# Mutating an antibody Fv against a yeast lipoyl-binding domain

The surface covered by this antibody was a patch of β-strands and loops, rich in carboxylates and interspersed with threonines. It belongs to the lipoyl-binding domain of the dihydrolipoyllysine-residue succinyltransferase component of the mitochondrial 2-oxoglutarate dehydrogenase complex from *Saccharomyces cerevisiae*. Every structure and binding outcome here was computed, not measured.

Target sequence: STSIEVPPMAESLTEGSLKEYTKNVGDFIKEDELLATIETDKIDIEVNSPVSGTVTKLNFKPEDTVTVGEELAQVE

Starting Fv: VH: QVQLVQSGAEVKKPGSSVKVSCKASGGTINDMNFSWVRQAPGQGLEWMGGIAPFRGKTNYAQKFQGRVTITADESSAYMELSSLRSEDTAVYYCATRDRRSLRFMFEYWGQGTLVTVSS VL: DIQMTQSPSTLSASVGDRVTITCRASQNIGDKVAWYQQKPGKAPNLLIYKASTLHTGVPSRFSGSGSGTEFTLTISSLQPDDLATYYCQQYKSGVTFGQGTKVEVK

Predicted structure:
Amino acid sequence: STSIEVPPMAESLTEGSLKEYTKNVGDFIKEDELLATIETDKIDIEVNSPVSGTVTKLNFKPEDTVTVGEELAQVE
Amino acid sequence: QVQLVQSGAEVKKPGSSVKVSCKASGGTINDMNFSWVRQAPGQGLEWMGGIAPFRGKTNYAQKFQGRVTITADESSAYMELSSLRSEDTAVYYCATRDRRSLRFMFEYWGQGTLVTVSS
Amino acid sequence: DIQMTQSPSTLSASVGDRVTITCRASQNIGDKVAWYQQKPGKAPNLLIYKASTLHTGVPSRFSGSGSGTEFTLTISSLQPDDLATYYCQQYKSGVTFGQGTKVEVK
């Protein structure tokens, strides 16, 4: 399985807020397909899946605080 | 150094509304994220909601959704609570921090505003 | 909502004692905990954030630890100035405070 993490964000930003996921647990996601959007104080950050597979874990809800390096999701 | 100065104490009747102001100095409003936290007599702290003025985004605690409105202008943040009940008697604090990613951690606090709701 | 349960509700300790306050989250919140001190008649002051990071200007006798669901605030040597109520706060999902721990000196 593949752990998809909160990516580095611009400047000195280390945290943001989860805006939404595009998938539910059990859904298929394709490599490079949008998985999640993270809101920061300046721009939204898009997180794409690095692999194709089935989403097995989503660790956050909309409006949750997310930090660089935390696991957003798992894909198998 | 950021300083937050709140409007004075208020006495309100049930069913009315109150609007508390929080004037910021020593920084600019767009560099700050504001929250409102209340404390009933002898009780703990309760977050009501907040505003991120740079992006114009508000967030409200579920308990207050529909009764609270939080706004900001160039120098101040405001909290309006409607349909007041006696249970809303509390000290209302504004609190803020730099608008970077830790917006729900409260570095600077106003002095508090006592709102008393009685018949 | 994520509940934060503090214990104890009140504690009494002597100057110089090591004091430990605990806070338990109803679900995993990682390290997204802050601690505040509130003296009578005053607004809260930030002590600790990210579970263990000491806020600027806070005396080094204060420390925080924990991750996941259980967190502690420790005062290594209680001083008279530490008479206050202490609150934990989660910021993983919205904001929730613990109910507070009143620390009495003596």
């Amino acid at each position: 399985s593949t752990s998809i993490e909160v990516p580095p964000m611009a400047e000195s930003l280390t945290e943001g807020s989860l805006k939404e996921y595009t998938k539910n647990v059990g859904d298929f996601i394709k490599e490079d397909e949008l998985l999640a959007t993270i809101e920061t104080d300046k721009i939204d950050i898009e997180v794409n899946s690095p692999v194709s597979g089935t989403v097995t874990k989503l660790n956050f809800k909309p409006e949750d605080t997310v930090t660089v390096g935390e696991e957003l999701a798992q894909v198998e | 150094q950021v300083q937050l100065v709140q409007s004075g104490a208020e006495v309100k009747k049930p069913g009315s509304s109150v609007k508390v102001s929080c004037k910021a100095s020593g920084g600019t409003i767009n560099d700050m994220n504001f929250s409102w936290v209340r404390q009933a007599p002898g009780q703990g702290l309760e977050w009501m909601g907040g505003i991120a003025p740079f992006r114009g985004k508000t967030n409200y605690a579920q308990k207050f959704q529909g009764r609270v409105t939080i706004t900001a202008d160039e120098s101040s943040a405001y909290m309006e609570l409607s349909s007041l009940r006696s249970e809303d008697t509390a000290v209302y604090y504004c609190a803020t921090r730099d608008r970077r990613s830790l917006r729900f951690m409260f570095e600077y606090w106003g002095q508090g505003t006592l709102v008393t709701v009685s018949s | 909502d994520i509940q934060m349960t503090q214990s104890p509700s009140t504690l009494s300790a002597s100057v110089g004692d090591r004091v430990t306050i605990t806070c338990r989250a109803s679900q995993n919140i990682g390290d997204k905990v802050a601690w505040y001190q509130q003296k009578p008649g005053k607004a809260p002051n930030l002590l600790i954030y990210k579970a263990s990071t000491l806020h600027t200007g806070v005396p080094s006798r204060f420390s925080g630890s924990g991750s996941g669901t259980e967190f502690t605030l420790t005062i290594s040597s209680l001083q008279p100035d530490d008479l206050a109520t202490y609150y934990c706060q989660q910021y993983k999902s919205g904001v929730t405070f613990g109910q507070g721990t009143k620390v009495e000196v003596k």

Heavy- and light-chain residues carry the prefixes H: and L: and are numbered sequentially along each chain; target residues have no prefix. In the starting model, the heavy-chain loops lay mainly against Glu15 and the stretch from Glu39 to Asp44, while the light chain covered Phe60, Asp64 to Thr67, and Glu70. Each variant was made from, and compared with, the baseline, meaning the best design so far.

## H:Arg55→Thr

The predicted binding call for H:Arg55→Thr was a large loss. In CDR-H2, the arginine had packed on Glu39, hydrogen-bonded to the Thr40 backbone and formed a salt bridge with Asp44. The variant could not be placed confidently, probably because threonine has neither the reach nor the charge for this acidic site.

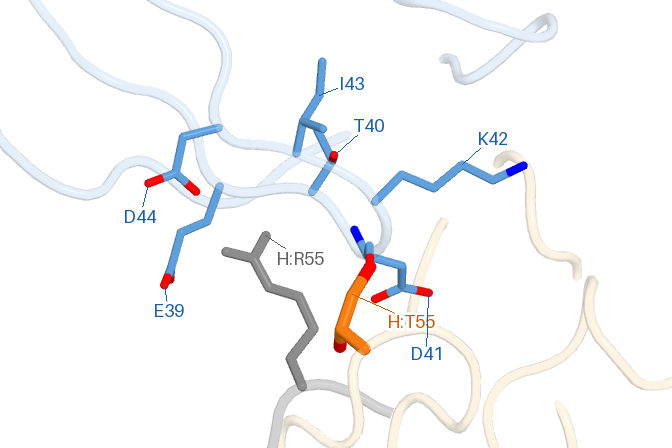
H:Arg55→Thr beside Glu39, Thr40 and Asp44, with the old side chain gray, the new one orange and target residues blue. In every panel, a dashed line is a polar contact in that particular model; only those that persist from model to model count as bonds in the text.

## H:Arg55→Asn/L:Ser93→Ala

Against the baseline, this pair was computed to be far worse, and no reliable pose emerged. Asparagine can donate hydrogen bonds but cannot replace a salt bridge, while alanine in CDR-L3 lacks the hydroxyl that had bonded to Asp64. Either mutation could have contributed.

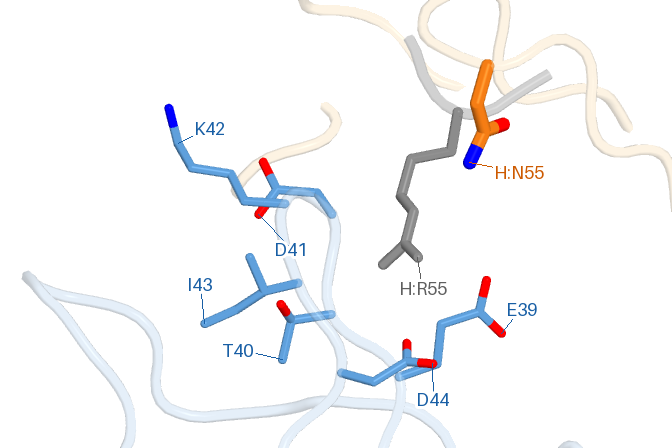
H:Arg55→Asn near Glu39, Thr40 and Asp44, with the variant laid onto the earlier pose.

## H:Arg100→Tyr

Consider H:Arg100→Tyr in CDR-H3, which tended to worsen predicted binding. The arginine had only grazed Ser12, Leu13 and Asp41, yet the variant's placement was uncertain. Such faint contacts explain little, though an aromatic ring may have fitted this part of the loop poorly.

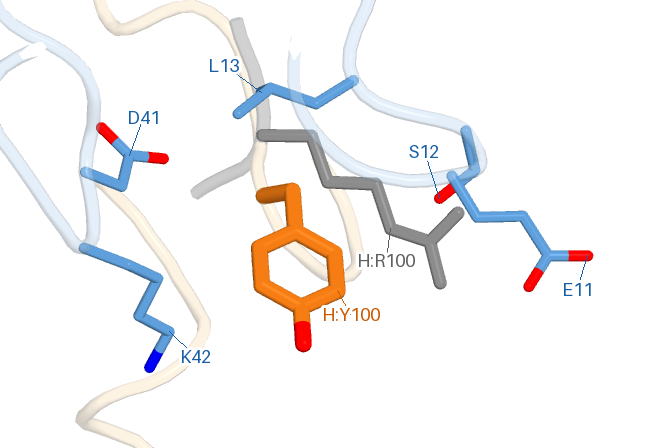
H:Arg100→Tyr with Ser12, Leu13 and Asp41.

## L:Gly30→Phe

For L:Gly30→Phe, the computed call was a gain. The glycine in CDR-L1 had made no lasting contact, whereas phenylalanine packed on Phe60 and Glu70. L:Lys92 also acquired a hydrogen bond to the Asn59 backbone. The ring probably helped by covering unused nonpolar surface, and it entered the baseline.

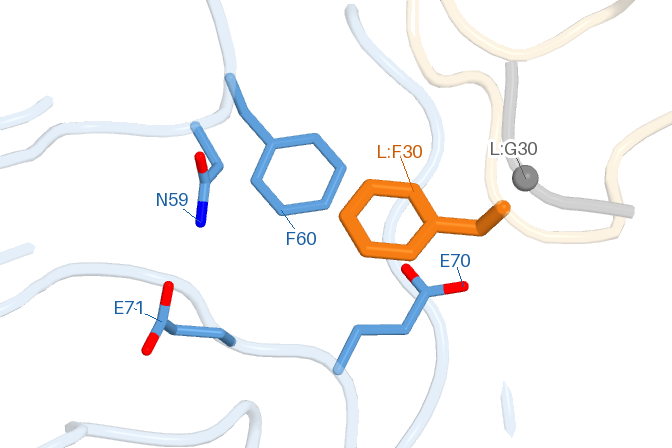
L:Gly30→Phe with Asn59, Phe60 and Glu70.

## H:Met105→Glu/L:Asp31→Thr

This pair was predicted to be about equivalent to the baseline. Neither side chain at H:105, in CDR-H3, engaged the target steadily. Threonine in CDR-L1 removed a negative charge close to Glu70, but the salt bridge from L:Lys92 to Asp64 disappeared. These effects may have offset each other, and the baseline stood.

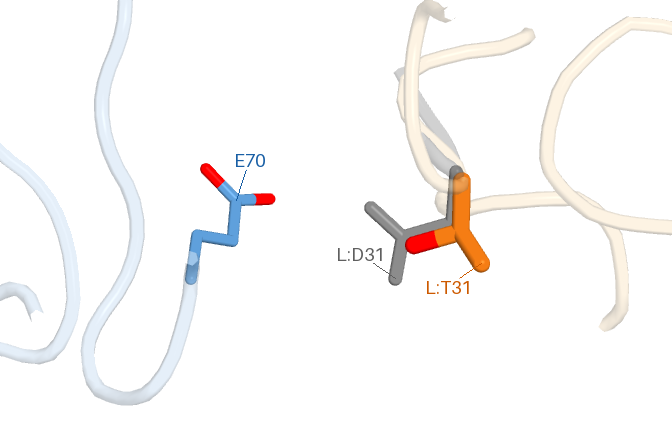
L:Asp31→Thr with Glu70.

## H:Lys57→Arg/L:Phe30→Tyr/L:Lys92→Gly

Together, these mutations tended to leave modelled binding alone and were not kept. Arginine in CDR-H2 preserved the salt bridges to Glu39 and Glu63, and tyrosine still packed on Phe60 and Glu70.

Glycine in CDR-L3 gave up the lysine's contacts with Asn59, Phe60 and Asp64 but retained the backbone-to-backbone hydrogen bond with Thr65. Elsewhere, L:Lys32 exchanged a bond to Thr67 for one to the Thr65 backbone, and CDR-H2 added packing on Asp41 and Lys42. The L:Lys92 side chain thus looked dispensable, at least in this combination.

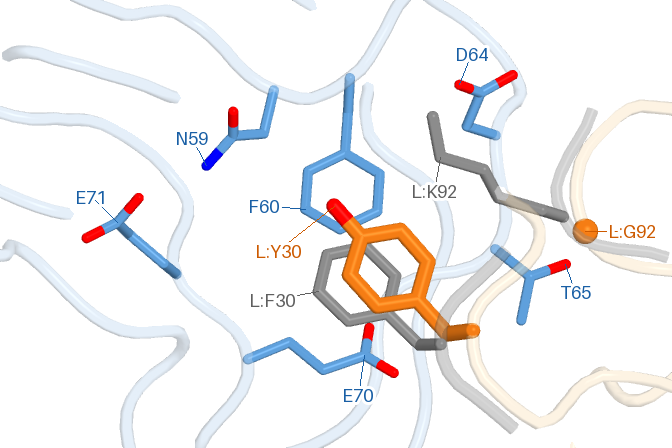
L:Lys92→Gly and L:Phe30→Tyr with Asn59, Phe60, Asp64, Thr65 and Glu70.

## L:Asp31→Tyr/L:Tyr91→Phe/L:Ser93→Ala

The predicted call for this trio was a large loss, with no dependable model of the complex. L:Tyr91, in CDR-L3, had bonded to Thr65 through its backbone, which phenylalanine could in principle also do. Alanine again removed the hydroxyl that met Asp64, and tyrosine added bulk near Glu70. No single cause could be assigned.

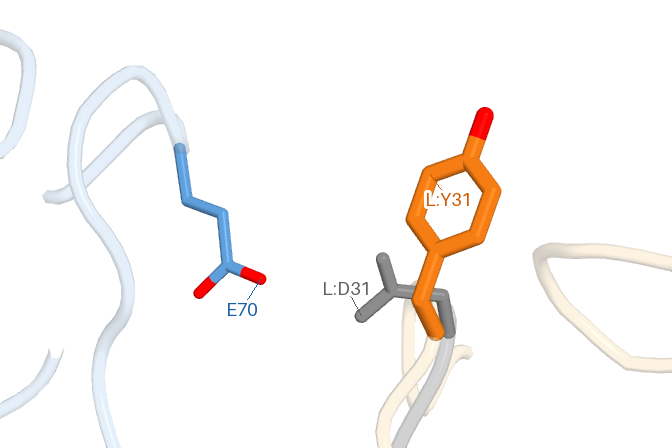
L:Asp31→Tyr near Glu70, with the variant laid onto the earlier pose.

## H:Lys57→Ile

Relative to the baseline, H:Lys57→Ile was computed to be worse. Isoleucine merely brushed Glu63, where lysine had formed salt bridges with both Glu39 and Glu63. H:Arg55 also lost its bond to the Thr40 backbone, although L:Ser93 gained one to Lys61. Since arginine had been tolerated, a long, positive side chain seemed to be what mattered.

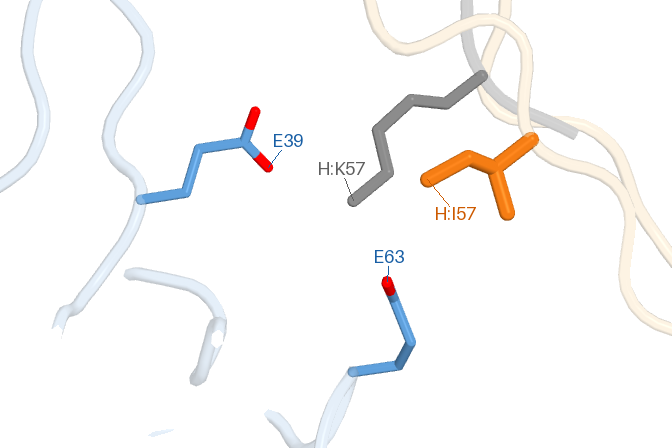
H:Lys57→Ile with Glu39 and Glu63.

## L:Ser93→Tyr

Consider L:Ser93→Tyr, which sharply worsened predicted binding and left the pose unresolved. Tyrosine has a hydroxyl, but holds it much farther from the backbone than serine does. Together with the alanine-containing variants, this suggested that the bond to Asp64 called for a small polar side chain.

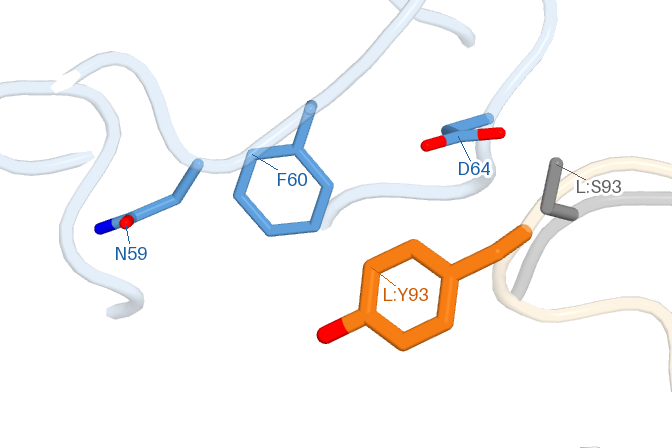
L:Ser93→Tyr with Asn59, Phe60 and Asp64.

## L:Lys50→Asp/L:Lys92→Tyr

The computed call here was a large loss, and the Fv found no convincing position. L:Lys50, in CDR-L2, had made no stable contact, while L:Lys92 had engaged Asn59, Phe60, Asp64 and Thr65. Because glycine had been tolerated at L:92, loss of that lysine alone was an unlikely explanation. Tyrosine's bulk, or the charge reversal near an acidic target, may have been responsible.

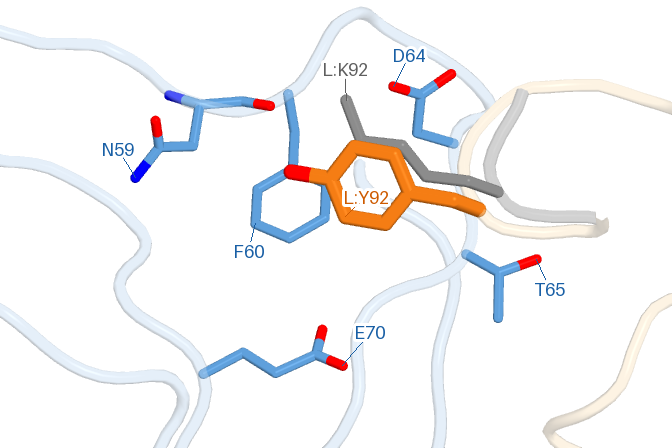
L:Lys92→Tyr near Phe60, Asp64 and Thr65, with the variant laid onto the earlier pose.

## H:Arg100→Pro/L:Asp31→Thr

Against the baseline, this pair was predicted to be better, and both mutations were carried forward. Proline packed on Asp41, which the arginine had scarcely reached, and threonine removed the like charge beside Glu70. H:Arg97 gained a salt bridge to Glu15, the H:Ser101 backbone bonded to Asp41, and L:Phe30 extended its packing to Asn59.

Proline restricts the backbone and may have settled CDR-H3 into a useful shape. The threonine had brought no net gain with its earlier partner, but neither mutation was tested alone.

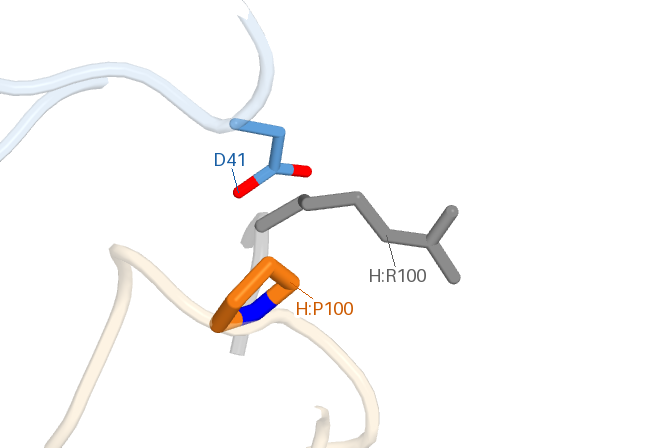
H:Arg100→Pro with Asp41, with the old binder laid onto the new pose.

## L:Lys32→Arg

Though conservative, L:Lys32→Arg greatly worsened modelled binding and gave no trustworthy pose. This CDR-L1 lysine had packed on Thr65 and Val66, hydrogen-bonded to Thr67 and the Thr65 backbone, and formed a salt bridge with Glu70. Charge was evidently not enough: the broad guanidinium group probably could not fit where a compact ammonium group did.

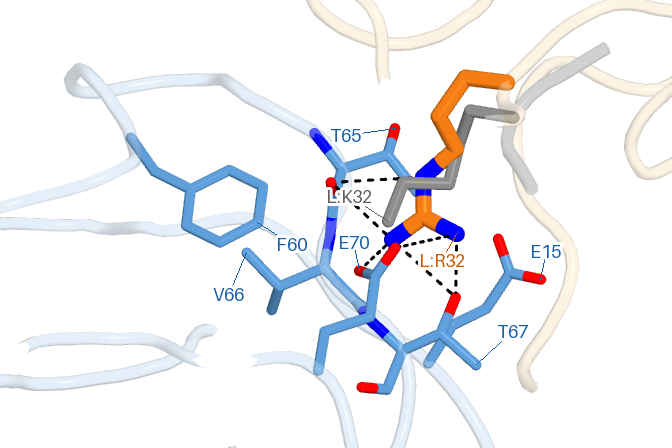
L:Lys32→Arg with Thr65, Val66, Thr67 and Glu70.

## H:Met32→Arg/H:Leu102→Tyr/L:Lys32→Ile

The predicted call for these mutations was a loss. H:32, in CDR-H1, remained without steady contact. In CDR-H3, leucine had packed on Glu15 and Gly16; tyrosine lay on Gly16 and Ser17 and bonded to the Ser17 backbone. Isoleucine at L:32 kept only packing on Thr65. Losing the lysine's polar network plausibly outweighed the additions, which included bonds from L:Thr31 to Glu70 and L:Ser93 to Lys61.

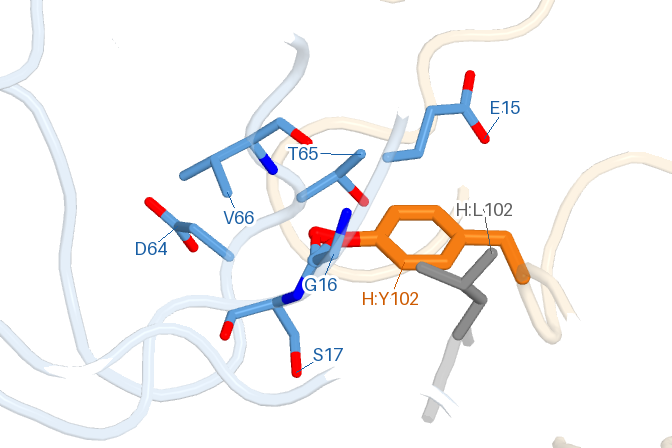
H:Leu102→Tyr with Glu15, Gly16 and Ser17.

## H:Met105→Tyr

Compared with the baseline, H:Met105→Tyr was computed to be worse. Neither side chain held a contact with the target, but the H:Arg97 salt bridge to Glu15 vanished. The effect was presumably indirect, perhaps a ring disturbing CDR-H3 at a position where glutamate had seemed tolerable.

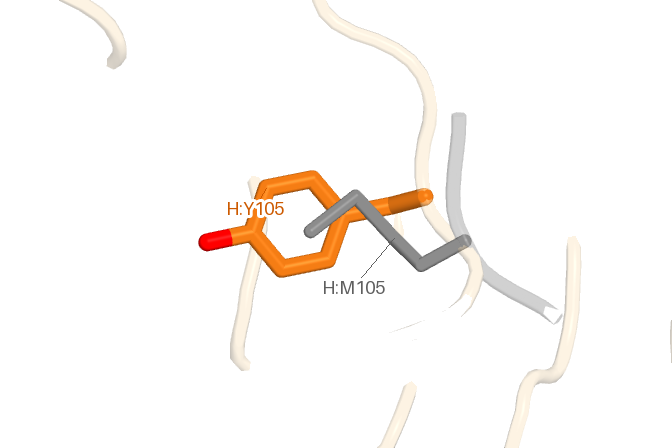
H:Met105→Tyr, with no target residue close enough to be drawn.

## H:Leu102→Tyr/L:Ile29→Val

Consider this pair, which tended to weaken predicted binding. Tyrosine packed on Glu15 but no longer on Gly16, and L:29, in CDR-L1, stayed out of regular contact. The salt bridges from H:Arg97 to Glu15 and L:Lys92 to Asp64 were lost. Either mutation might have shifted the loops.

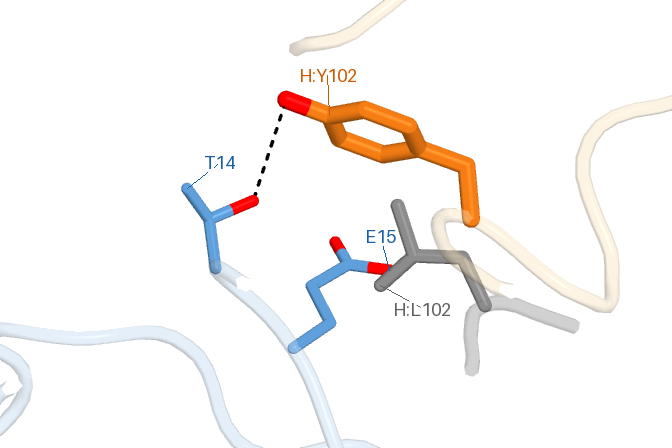
H:Leu102→Tyr with Thr14 and Glu15, with the old binder laid onto the new pose.

## H:Leu102→Tyr/H:Arg103→Phe/H:Phe104→Ser

The computed call for these adjacent CDR-H3 mutations was a gain, and all were adopted. Tyrosine now packed on Ser17, Glu39 and Glu63, hydrogen-bonding to Glu39 and, through its backbone, to Ser17. Phenylalanine at H:103 traded a salt bridge with Glu63 for packing on Glu63 and Asp64 and a backbone bond to Thr65. Serine at H:104 made no lasting contact, where the old ring had only skimmed Glu63.

H:Ser101 gained contacts with Gly16 and Thr65, and H:Arg99 packed on Asp41. Meanwhile, H:Pro100 and H:Ser101 released Asp41, and L:Lys92 lost its salt bridge to Asp64. Since the same tyrosine had appeared in two poorer variants, the gain probably depended on the segment rearranging as a whole.

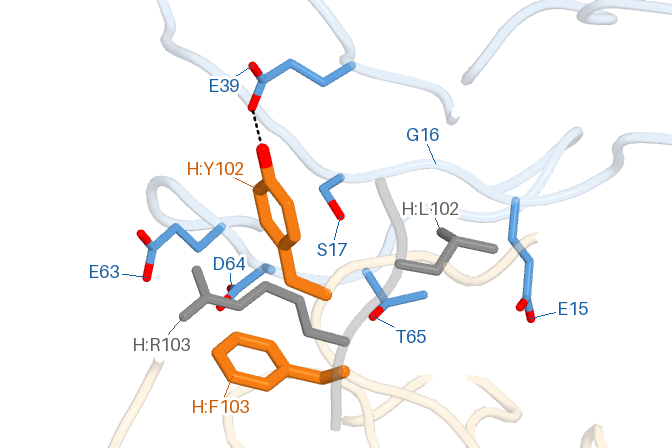
H:Leu102→Tyr and H:Arg103→Phe with Ser17, Glu39, Glu63, Asp64 and Thr65.

## L:Lys32→Asp

Against the baseline, L:Lys32→Asp was predicted to be far worse. The contacts with Thr65 and Thr67 disappeared, and likely repulsion replaced the salt bridge to Glu70. L:Lys92 switched a hydrogen bond from the Asn59 backbone to that of Thr65, and L:Lys50 engaged Thr67, but these adjustments did not compensate.

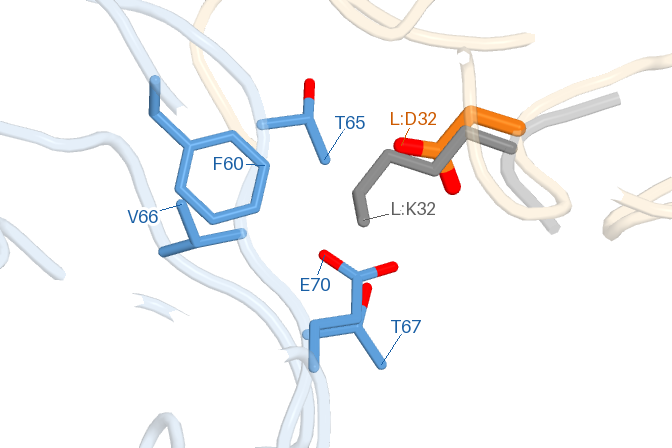
L:Lys32→Asp with Thr65, Thr67 and Glu70.

## H:Arg55→Tyr/L:Lys50→Ile/L:Tyr91→Pro

This combination markedly worsened modelled binding, and the pose shifted. Tyrosine packed on Asp41 but lost the arginine's salt bridges to Glu39 and Asp44 and its bond to Thr40. Proline, which has no amide hydrogen, lost the L:91 backbone bond to Thr65. Isoleucine gave up only marginal contacts with Thr14 and Thr67. H:Lys57 gained a salt bridge to Glu39, while H:Arg97 lost its own to Glu15. The changes at H:55 and L:91 were the likelier causes, though neither was isolated.

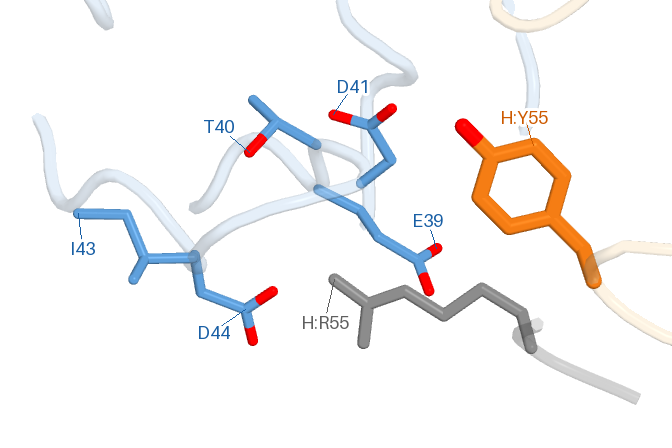
H:Arg55→Tyr with Glu39, Thr40, Asp41 and Asp44.

## The final design

The best design carried H:Arg100→Pro/H:Leu102→Tyr/H:Arg103→Phe/H:Phe104→Ser/L:Gly30→Phe/L:Asp31→Thr. Its predicted binding was far better than that of the start, although the modelled interface was only moderately confident.

Final Fv: VH: QVQLVQSGAEVKKPGSSVKVSCKASGGTINDMNFSWVRQAPGQGLEWMGGIAPFRGKTNYAQKFQGRVTITADESSAYMELSSLRSEDTAVYYCATRDRPSYFSMFEYWGQGTLVTVSS VL: DIQMTQSPSTLSASVGDRVTITCRASQNIFTKVAWYQQKPGKAPNLLIYKASTLHTGVPSRFSGSGSGTEFTLTISSLQPDDLATYYCQQYKSGVTFGQGTKVEVK

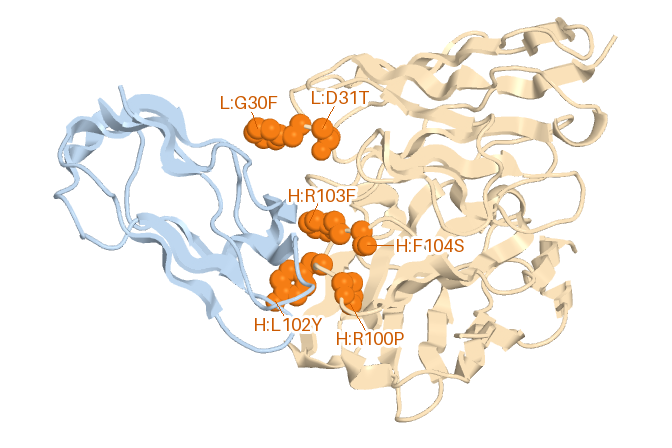
The final complex, with the target pale blue, the binder pale orange and side chains that differ from the start as orange spheres.

## What this target wants from a binder

The predictions favored positive charges placed precisely against the target's carboxylates. H:55 needed arginine for Glu39, Thr40 and Asp44, and L:32 needed lysine for Thr65, Thr67 and Glu70. H:57 appeared to accept either residue opposite Glu63. H:Arg97 and H:Arg99, never mutated, paired with Glu15 and Asp41.

The models also favored rings at particular sites: phenylalanine, or probably tyrosine, at L:30 against Phe60, and H:Tyr102 and H:Phe103 as part of a loop containing H:Pro100 and H:Ser104. Backbone hydrogen bonds from H:103, L:91 and L:92 converged on Thr65, and a small serine at L:93 suited Asp64.

The predictions argued against any tested replacement of H:Arg55, L:Lys32 or L:Ser93, an uncharged hydrophobe at H:57, and tyrosine at H:100 or H:105. Less directly, they discouraged acidic residues near Glu70 and proline at L:91. On this acidic surface, the favored side chains matched their sites in reach and shape as well as in charge.